Editing a minibinder against a CopG family protein

The target was a ribbon-helix-helix CopG domain-containing protein from Bacillota.

Target sequence: MSQVKRIMISLPDSLLAEADGIAAAEQLNRSEFIREAMKLYIAERKKRLLREQMKKGYVEMAKINLALAVEHHRLEAEAVRICEKPVPEVK

Starting binder: SPHISPSGAEVEPDPDVDENGTTLTVVTVLKGKNVVLGIVDTPKGKDAEAEAAEAEERAIEIVDALN

Predicted complex (target, then binder):
């Protein structure tokens, strides 16, 4: 069952004047402008969050790749050291 | 339509009906340097004009209290 929802927001007249200017340029009334502004802001927040999640994944993968490279280098150095052991001479 | 309240507040209701029949009305009440927006979301089947009028009365009370 749908309900009437009501909120009251106070703001400076200068902010309203800016909003009206943009709304008029886009041929929107205030209700349309507010609805579109909310949609746009929400979409931008979601896009920024996704971008931040991708950056975190990239940083974490870079750390893992570095750790694997360091471990790989350590294993290679150990293998080389083993192969260079002197063979006992039997005389 | 735009009008002026008995207390001198400038009032402008702006309804917009969406694809589901829900009306979003932003009632703008301006007095001095203060603006109050009464934002009302009225579902299909309810009286959007009546709900906007109630939001208007409330917004006028608030803006008068701010001034």
């Amino acid at each position: 069952m749908s309900q009437v929802k009501r909120i009251m927001i106070s703001l400076p007249d200068s902010l309203l004047a800016e909003a009206d200017g943009i709304a008029a340029a886009e041929q929107l009334n205030r209700s349309e402008f507010i609805r579109e502004a909310m949609k746009l802001y929400i979409a931008e927040r979601k896009k920024r969050l996704l971008r931040e999640q991708m950056k975190k994944g990239y940083v974490e993968m870079a750390k893992i790749n570095l750790a694997l490279a360091v471990e790989h280098h350590r294993l290679e150095a150990e293998a080389v050291r083993i192969c260079e052991k002197p063979v006992p001479e039997v005389k | 339509s735009p009008h002026i309240s008995p207390s001198g507040a400038e009032v402008e209701p702006d309804p917009d009906v969406d694809e589901n029949g829900t009306t979003l009305t932003v009632v703008t009440v301006l007095k001095g340097k203060n603006v109050v927006l009464g934002i009302v979301d009225t579902p299909k089947g309810k009286d959007a004009e009546a709900e906007a009028a109630e939001a208007e009365e409330r917004a006028i009370e608030i803006v008068d209290a701010l001034n």

All structures and changes in binding described here were predicted by computation, and none was measured.

Round 1 made the binder edits I39L/L66V, and the ranking held level with the starting design, which remained the reference. On the binder's fourth strand, Leu39 kept the backbone pairing with target Ile7 while its side chain shifted from Ile7 to Ile9. In the binder's helix, Leu66 had only grazed target Ser10, and valine found no lasting partner.

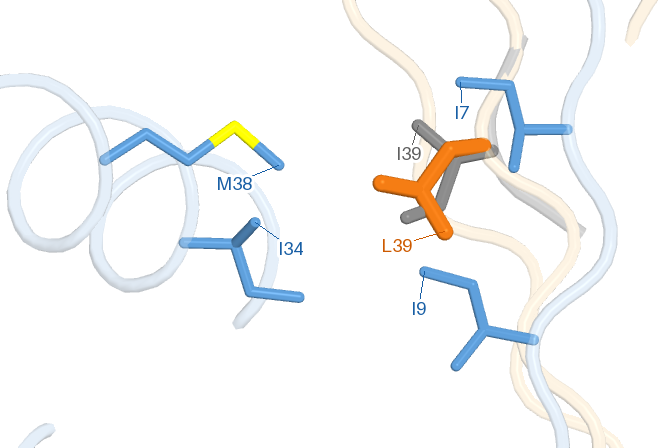
I39L beside target Ile7, Ile9, Ile34 and Met38, with the old side chain gray, the new one orange and target residues blue. The close-ups each come from a single predicted structure, whose polar contacts are dashed; the text goes by what most predictions agree on, which may be fewer bonds.

Round 2 tried L24W/G38K, which ranked far lower. Leu24, on the third strand, had hydrogen-bonded through its backbone to target Ser31 and rested against Arg35, while Gly38 lay near target Ile7 and Met8. Either larger side chain might have crowded the interface, but the variant could not be placed reliably.

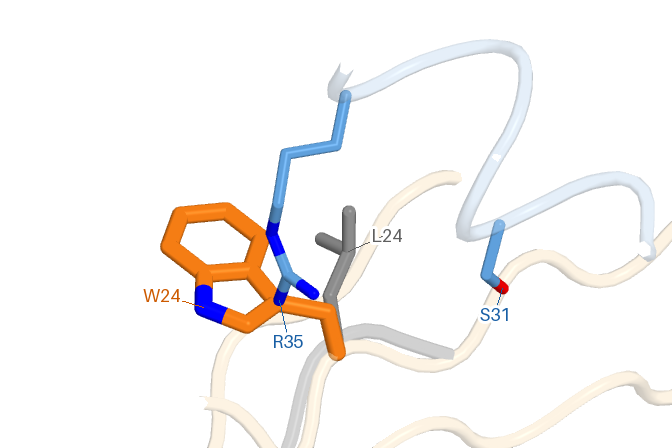
L24W near target Ser31 and Arg35, with the variant laid onto the earlier design's pose.

With L24E/V40L in round 3, predicted affinity was essentially unchanged. Glu24 traded leucine's contacts for a salt bridge to target Arg35, and Leu40 lay against target Arg6 as valine had. Binder Glu51 and Glu54 lost their salt bridges to Arg6, and Asp14 its bond to target Ser31, perhaps offsetting the new charge pair.

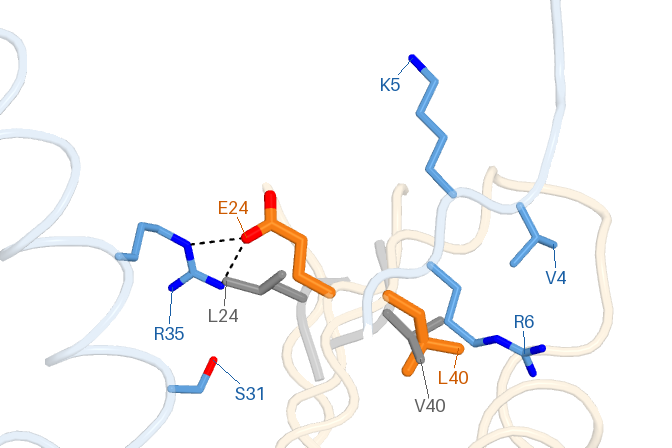
V40L and L24E with target Val4, Lys5, Arg6, Ser31 and Arg35.

Round 4, D14E/D16I/V35A/V36I, also ranked about level. On the second strand, Glu14 reached target Asn29 and Arg30, while Ile16 removed both a like-charge approach to target Glu32 and a salt bridge to Arg35. Ala35 stayed paired with target Leu11 but lost Asp13 and Leu16, and Ile36 settled against target Ser10. Gains and losses may have cancelled.

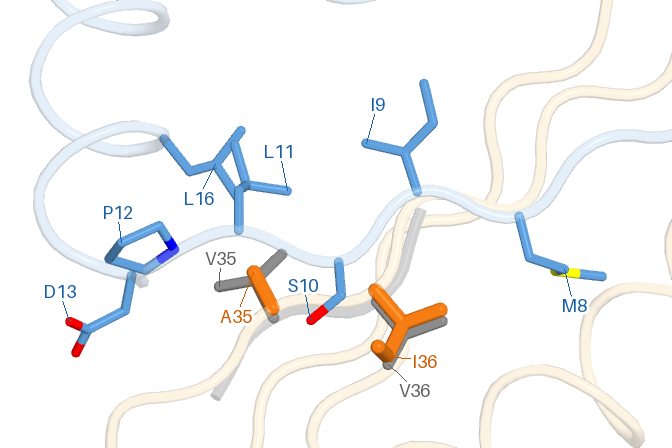
V35A and V36I along target residues Met8 to Asp13, with Leu16.

Round 5 introduced A59L/L66F, and predicted affinity decreased sharply. These helix positions had made only slight contact with target Met8 and Ser10, respectively. Extra bulk may have been hard to accommodate, although no dependable complex emerged to show it.

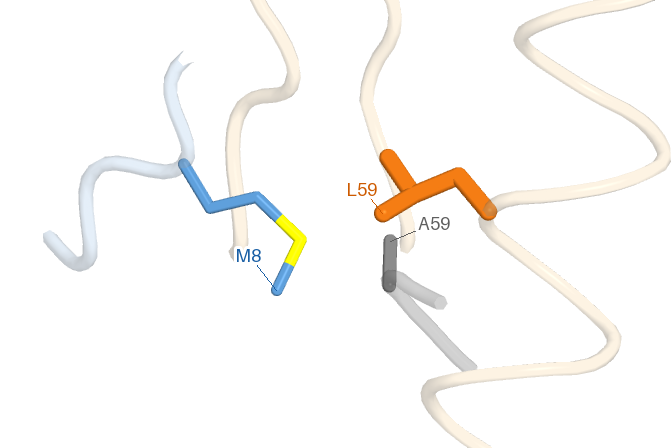
A59L beside target Met8.

In round 6, K33Q/I39W ranked lower. Lys33, in a loop, had shared a backbone hydrogen bond with target Asp13, and Ile39 had paired with and leaned on target Ile7. Tryptophan may have been too large where leucine had been tolerated, but the binder's position was uncertain and the edits could not be separated.

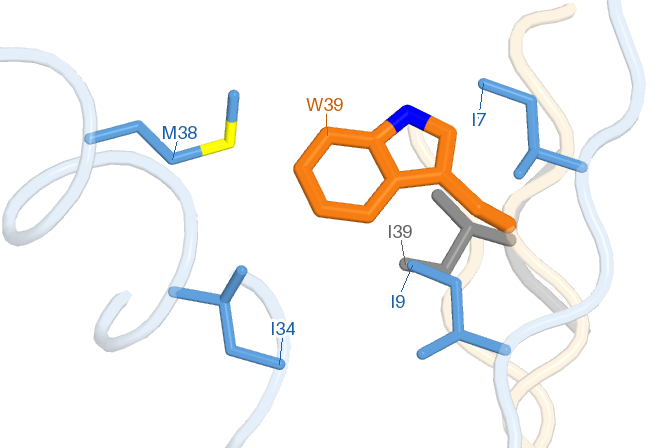
I39W among target Ile7, Ile9, Ile34 and Met38.

Round 7 brought D41I/L66Q, and the modelled interface improved. Ile41 preserved the backbone pairing with target Lys5, and its β-branched side chain generally suits a strand better than aspartate does. Gln66 added a hydrogen bond to target Ser10. Binder Asp16 gained contact with target Arg35, while Ile39 lost its packing against target Ile7. Either edit could have helped, and both entered the new reference.

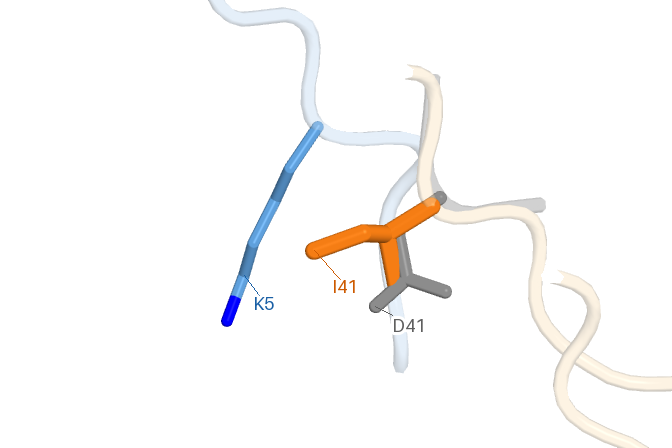
D41I beside target Lys5.

Round 8 combined D18T/L24I/T25G/L37A and ranked much lower. It removed Asp18's salt bridge to target Arg35, reshaped position 24 beside that arginine, put a flexible glycine in the third strand, and shortened Leu37, which had covered target Leu11. Any of these could have been costly, and no reliable arrangement was predicted.

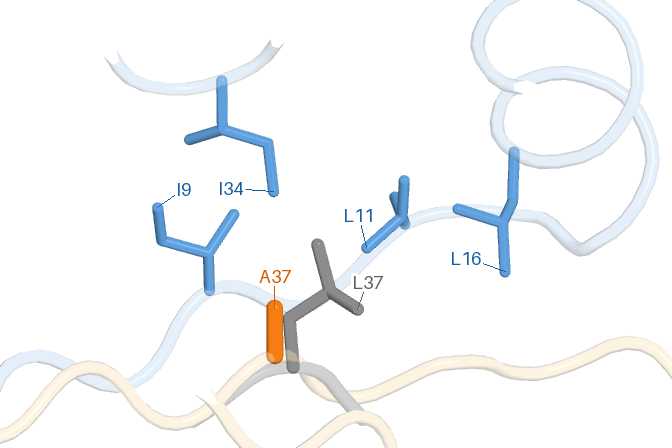
L37A with target Ile9, Leu11, Leu16 and Ile34.

With P15H/D16S/K33N/R58E in round 9, predicted affinity increased. His15 made a backbone hydrogen bond to target Asn29, where proline had no steady contact. Ser16 gave up the salt bridge to target Arg35 but hydrogen-bonded to it and to Ser31, without placing a negative charge near Glu32. Asn33 retained the backbone bond to target Asp13.

In the helix, Glu58 kept the contact with target Met8 and formed a salt bridge to Arg6, while binder Glu51 lost its own. Better charge matching plausibly contributed, though no edit was isolated. All four were carried into the reference.

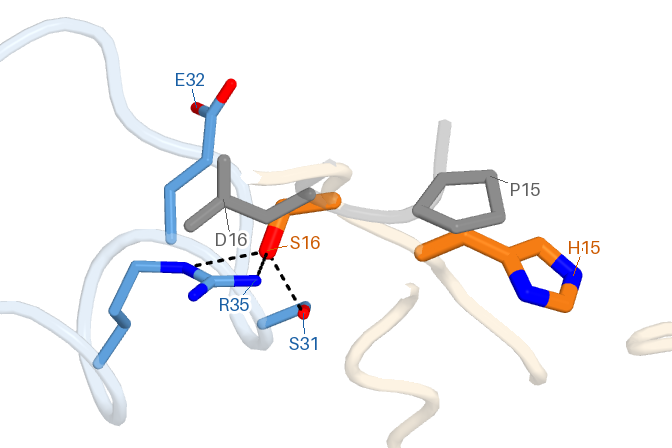
D16S and P15H near target Ser31, Glu32 and Arg35.

Round 10 tested V26N/L37Y, and the modelled interface deteriorated severely, leaving no trustworthy placement. Val26 had sat against target Arg30, Ser31 and Ile34, and Leu37 against target Leu11. A polar amide and a large aromatic ring may each have been poor substitutes for this aliphatic packing.

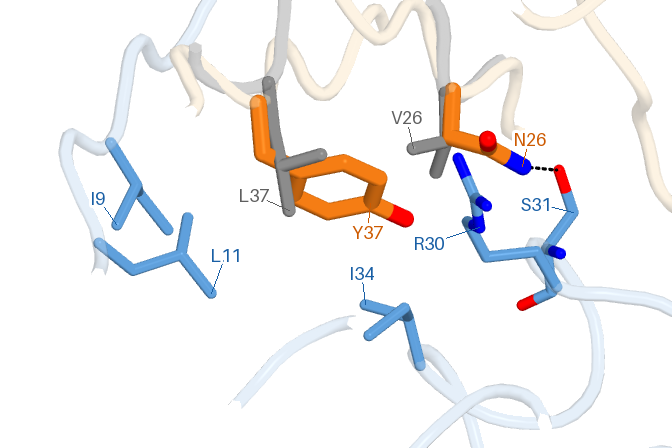
L37Y and V26N with target Ile9, Leu11, Arg30, Ser31 and Ile34.

S16N/G38V/V40Q/E51I ranked lower in round 11. Asn16 lost serine's hydrogen bonds to target Ser31 and Arg35, and neighboring Asp14 and His15 lost contacts around target Asn29. Val38 gained packing with target Arg6 and Met8, and Gln40 and Ile51 both touched target Val4 and bonded to Arg6. Those additions apparently did not make up for the loosened second strand.

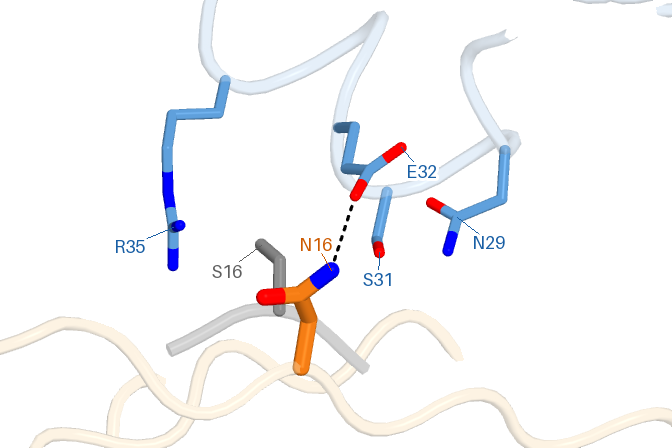
S16N near target Asn29, Ser31, Glu32 and Arg35.

Round 12 applied H15P/S16D/D64E/Q66L, with a large decrease in predicted affinity. Pro15, lacking a backbone NH, lost the bond to target Asn29. Asp16 recovered the salt bridge to target Arg35 but dropped the bonds to Ser31, and binder Asp14 lost contacts too. Leu66 could not hydrogen-bond to target Ser10, and position 64 remained out of contact. The result suggested that His15 and Ser16 mattered, without isolating them.

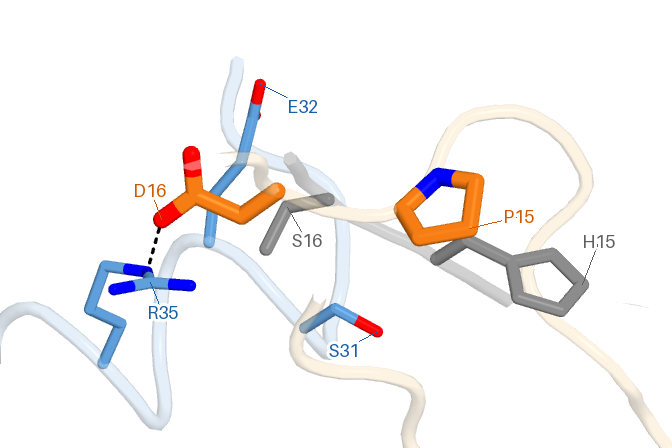
S16D and H15P near target Ser31, Glu32 and Arg35.

In round 13, L37Y/P43W ranked far lower. Pro43, in the loop after the fourth strand, had nestled against target Ser2, Gln3 and Val4. The variant's position was unresolved, but Tyr37 had now appeared in two steep declines, hinting that a ring fitted poorly beside target Leu11.

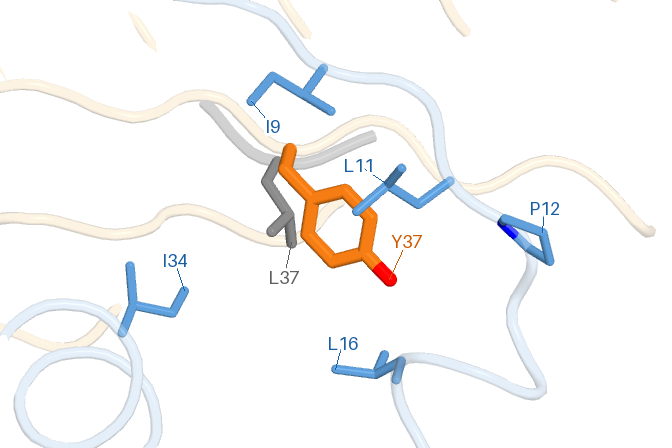
L37Y with target Ile9, Leu11, Pro12, Leu16 and Ile34.

The modelled interface deteriorated with V17E/A59Y in round 14. Glu17, like valine, only brushed target Arg35. Tyr59 lay against target Met8 and bonded to the backbone of Ile7, and binder Glu51 regained its salt bridge to target Arg6. However, binder Glu12 lost its salt bridge to target Arg30, and Leu24 slipped off target Arg35. The larger residue may have shifted the binder.

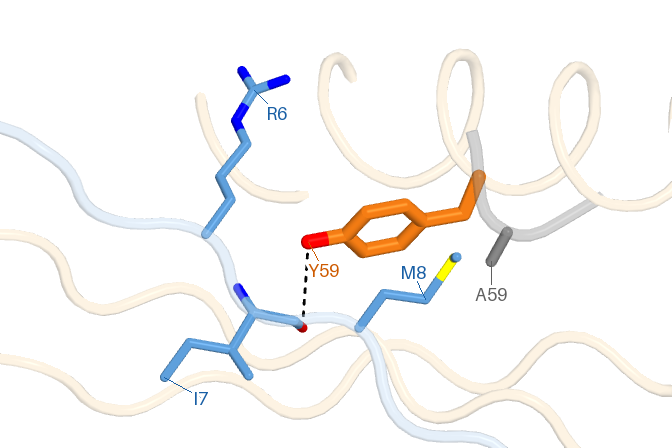
A59Y beside target Arg6, Ile7 and Met8.

Round 15 paired L24I/Q66A, and predicted affinity decreased greatly. Ile24 kept the backbone bond to target Ser31 but no longer rested on Arg35, and Ala66 lost the bond to target Ser10. Binder Ser16 also lost its backbone bond to Arg35, and Ile39 its packing with target Ile7. Branching nearer the backbone may have made isoleucine a poorer shape here than leucine.

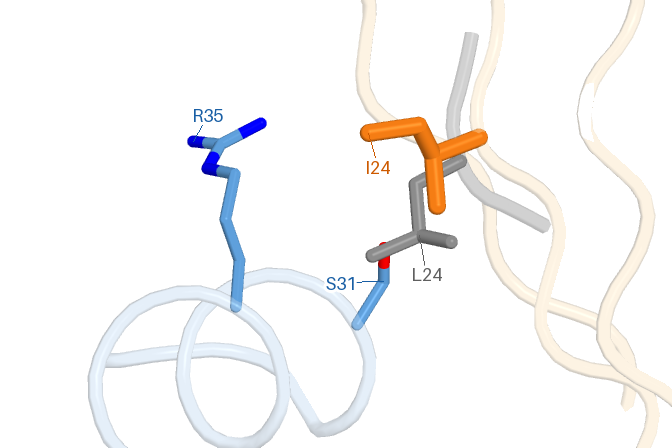
L24I near target Ser31 and Arg35.

Round 16, N33K/Q66A, ranked higher and became the reference. The contacts did not explain the gain: Lys33 only skimmed target Pro12 and Asp13, Ala66 had no lasting partner, and Val26 lost touch with target Arg30. Lysine's charge near Asp13, or alanine's preference for helices, may have helped. The bond to Ser10 was evidently dispensable, which pointed to Ile24 as the likelier problem in round 15.

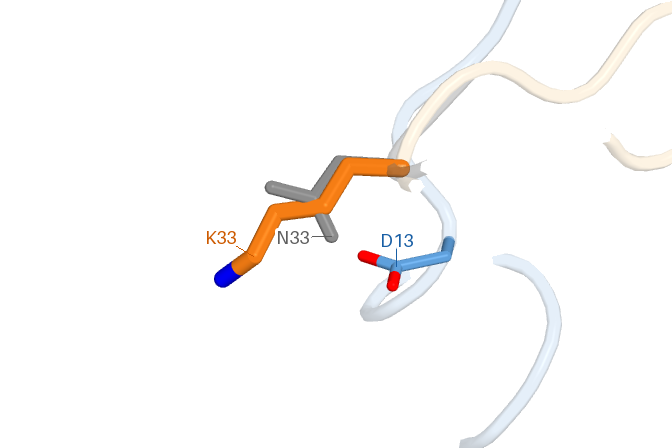
N33K beside target Asp13.

E12Q/L30F left the ranking about the same in round 17, so neither edit was kept. Gln12 replaced a salt bridge to target Arg30 with a hydrogen bond. Phe30 reached target Leu16 as binder Val35 lost it, which looked more like an exchange of packing than an addition.

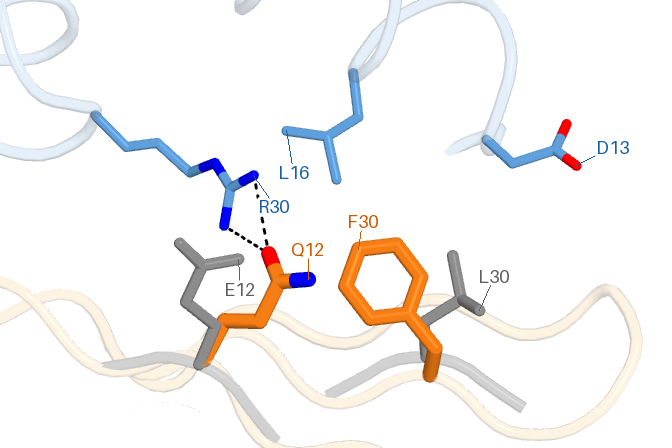
E12Q and L30F with target Asp13, Leu16 and Arg30.

Round 18 made K33R/L37I, and the modelled interface deteriorated markedly. Arg33 formed a salt bridge to target Asp13, and Ile37 retained both the pairing with target Ile9 and the packing on Leu11. However, binder Ile39 lost contact with Ile9, and Asp14 a bond to the backbone of target Arg30. These modest changes did not clearly account for so large a decline, though position 37 may be sensitive to shape.

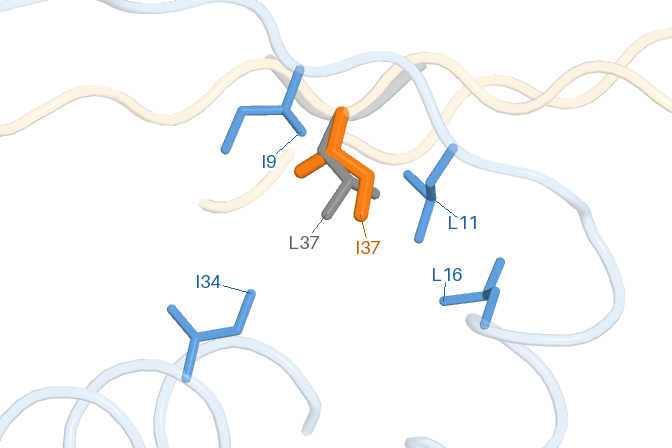
L37I with target Ile9, Leu11, Leu16 and Ile34.

In round 19, L24W/A59L ranked lower. Trp24 spread across target Arg35 and Met38 but lost the backbone bond to Ser31, while Leu59 pressed against target Met8. Binder Glu19 gained a salt bridge to target Lys39, but Asp18 lost its bridge to target Arg35 and Ser16 its backbone bond there. The added bulk seemed to disturb the polar contacts around that arginine.

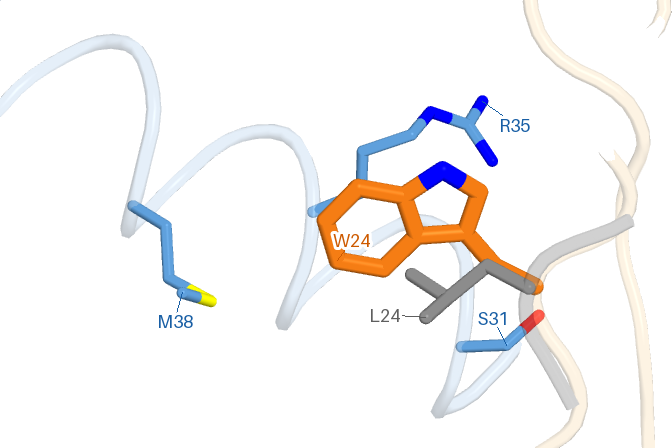
L24W near target Ser31, Arg35 and Met38.

The best design was the reference from round 16, which ranked far higher than the start and had a confidently predicted interface. Its net edits were P15H/D16S/D41I/R58E/L66A, with position 33 back at lysine.

Final binder: SPHISPSGAEVEPDHSVDENGTTLTVVTVLKGKNVVLGIVITPKGKDAEAEAAEAEEEAIEIVDAAN

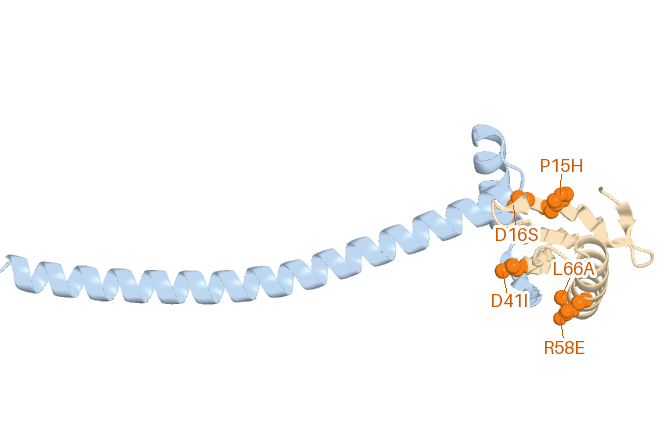
The whole final complex, with the target pale blue, the binder pale orange and side chains that differ from the start as orange spheres.

For this target, the predictions favored a binder strand that pairs with the target's own, with binder positions 35, 37, 39 and 41 opposite target Leu11, Ile9, Ile7 and Lys5. Aliphatic side chains suited these positions, most notably Leu37, while position 39 tolerated isoleucine or leucine. Beside this strand, the best design placed Pro43 at the target's N-terminus, Glu54 and Glu58 against target Arg6, and Ile62 against target Met8.

At the target helix bearing Arg30 and Arg35, the predictions favored polar contacts alongside compact packing. Binder Glu12 and Asp18 met the arginines, although glutamine was tolerated at 12. Position 15 did best with a residue able to donate a backbone hydrogen bond, and position 16 with a small, neutral serine near target Ser31 and Glu32. Leu24, Val26 and Thr28 supplied the packing, with glutamate also tolerated at 24.

The predictions disfavored designs that replaced Leu37, enlarged Gly38 or Ala59, or put tryptophan at 24 or 39 or isoleucine at 24. Each of those edits came with others, so individual blame remains an inference. An added salt bridge or hydrophobic contact often brought no predicted gain when existing contacts were lost with it.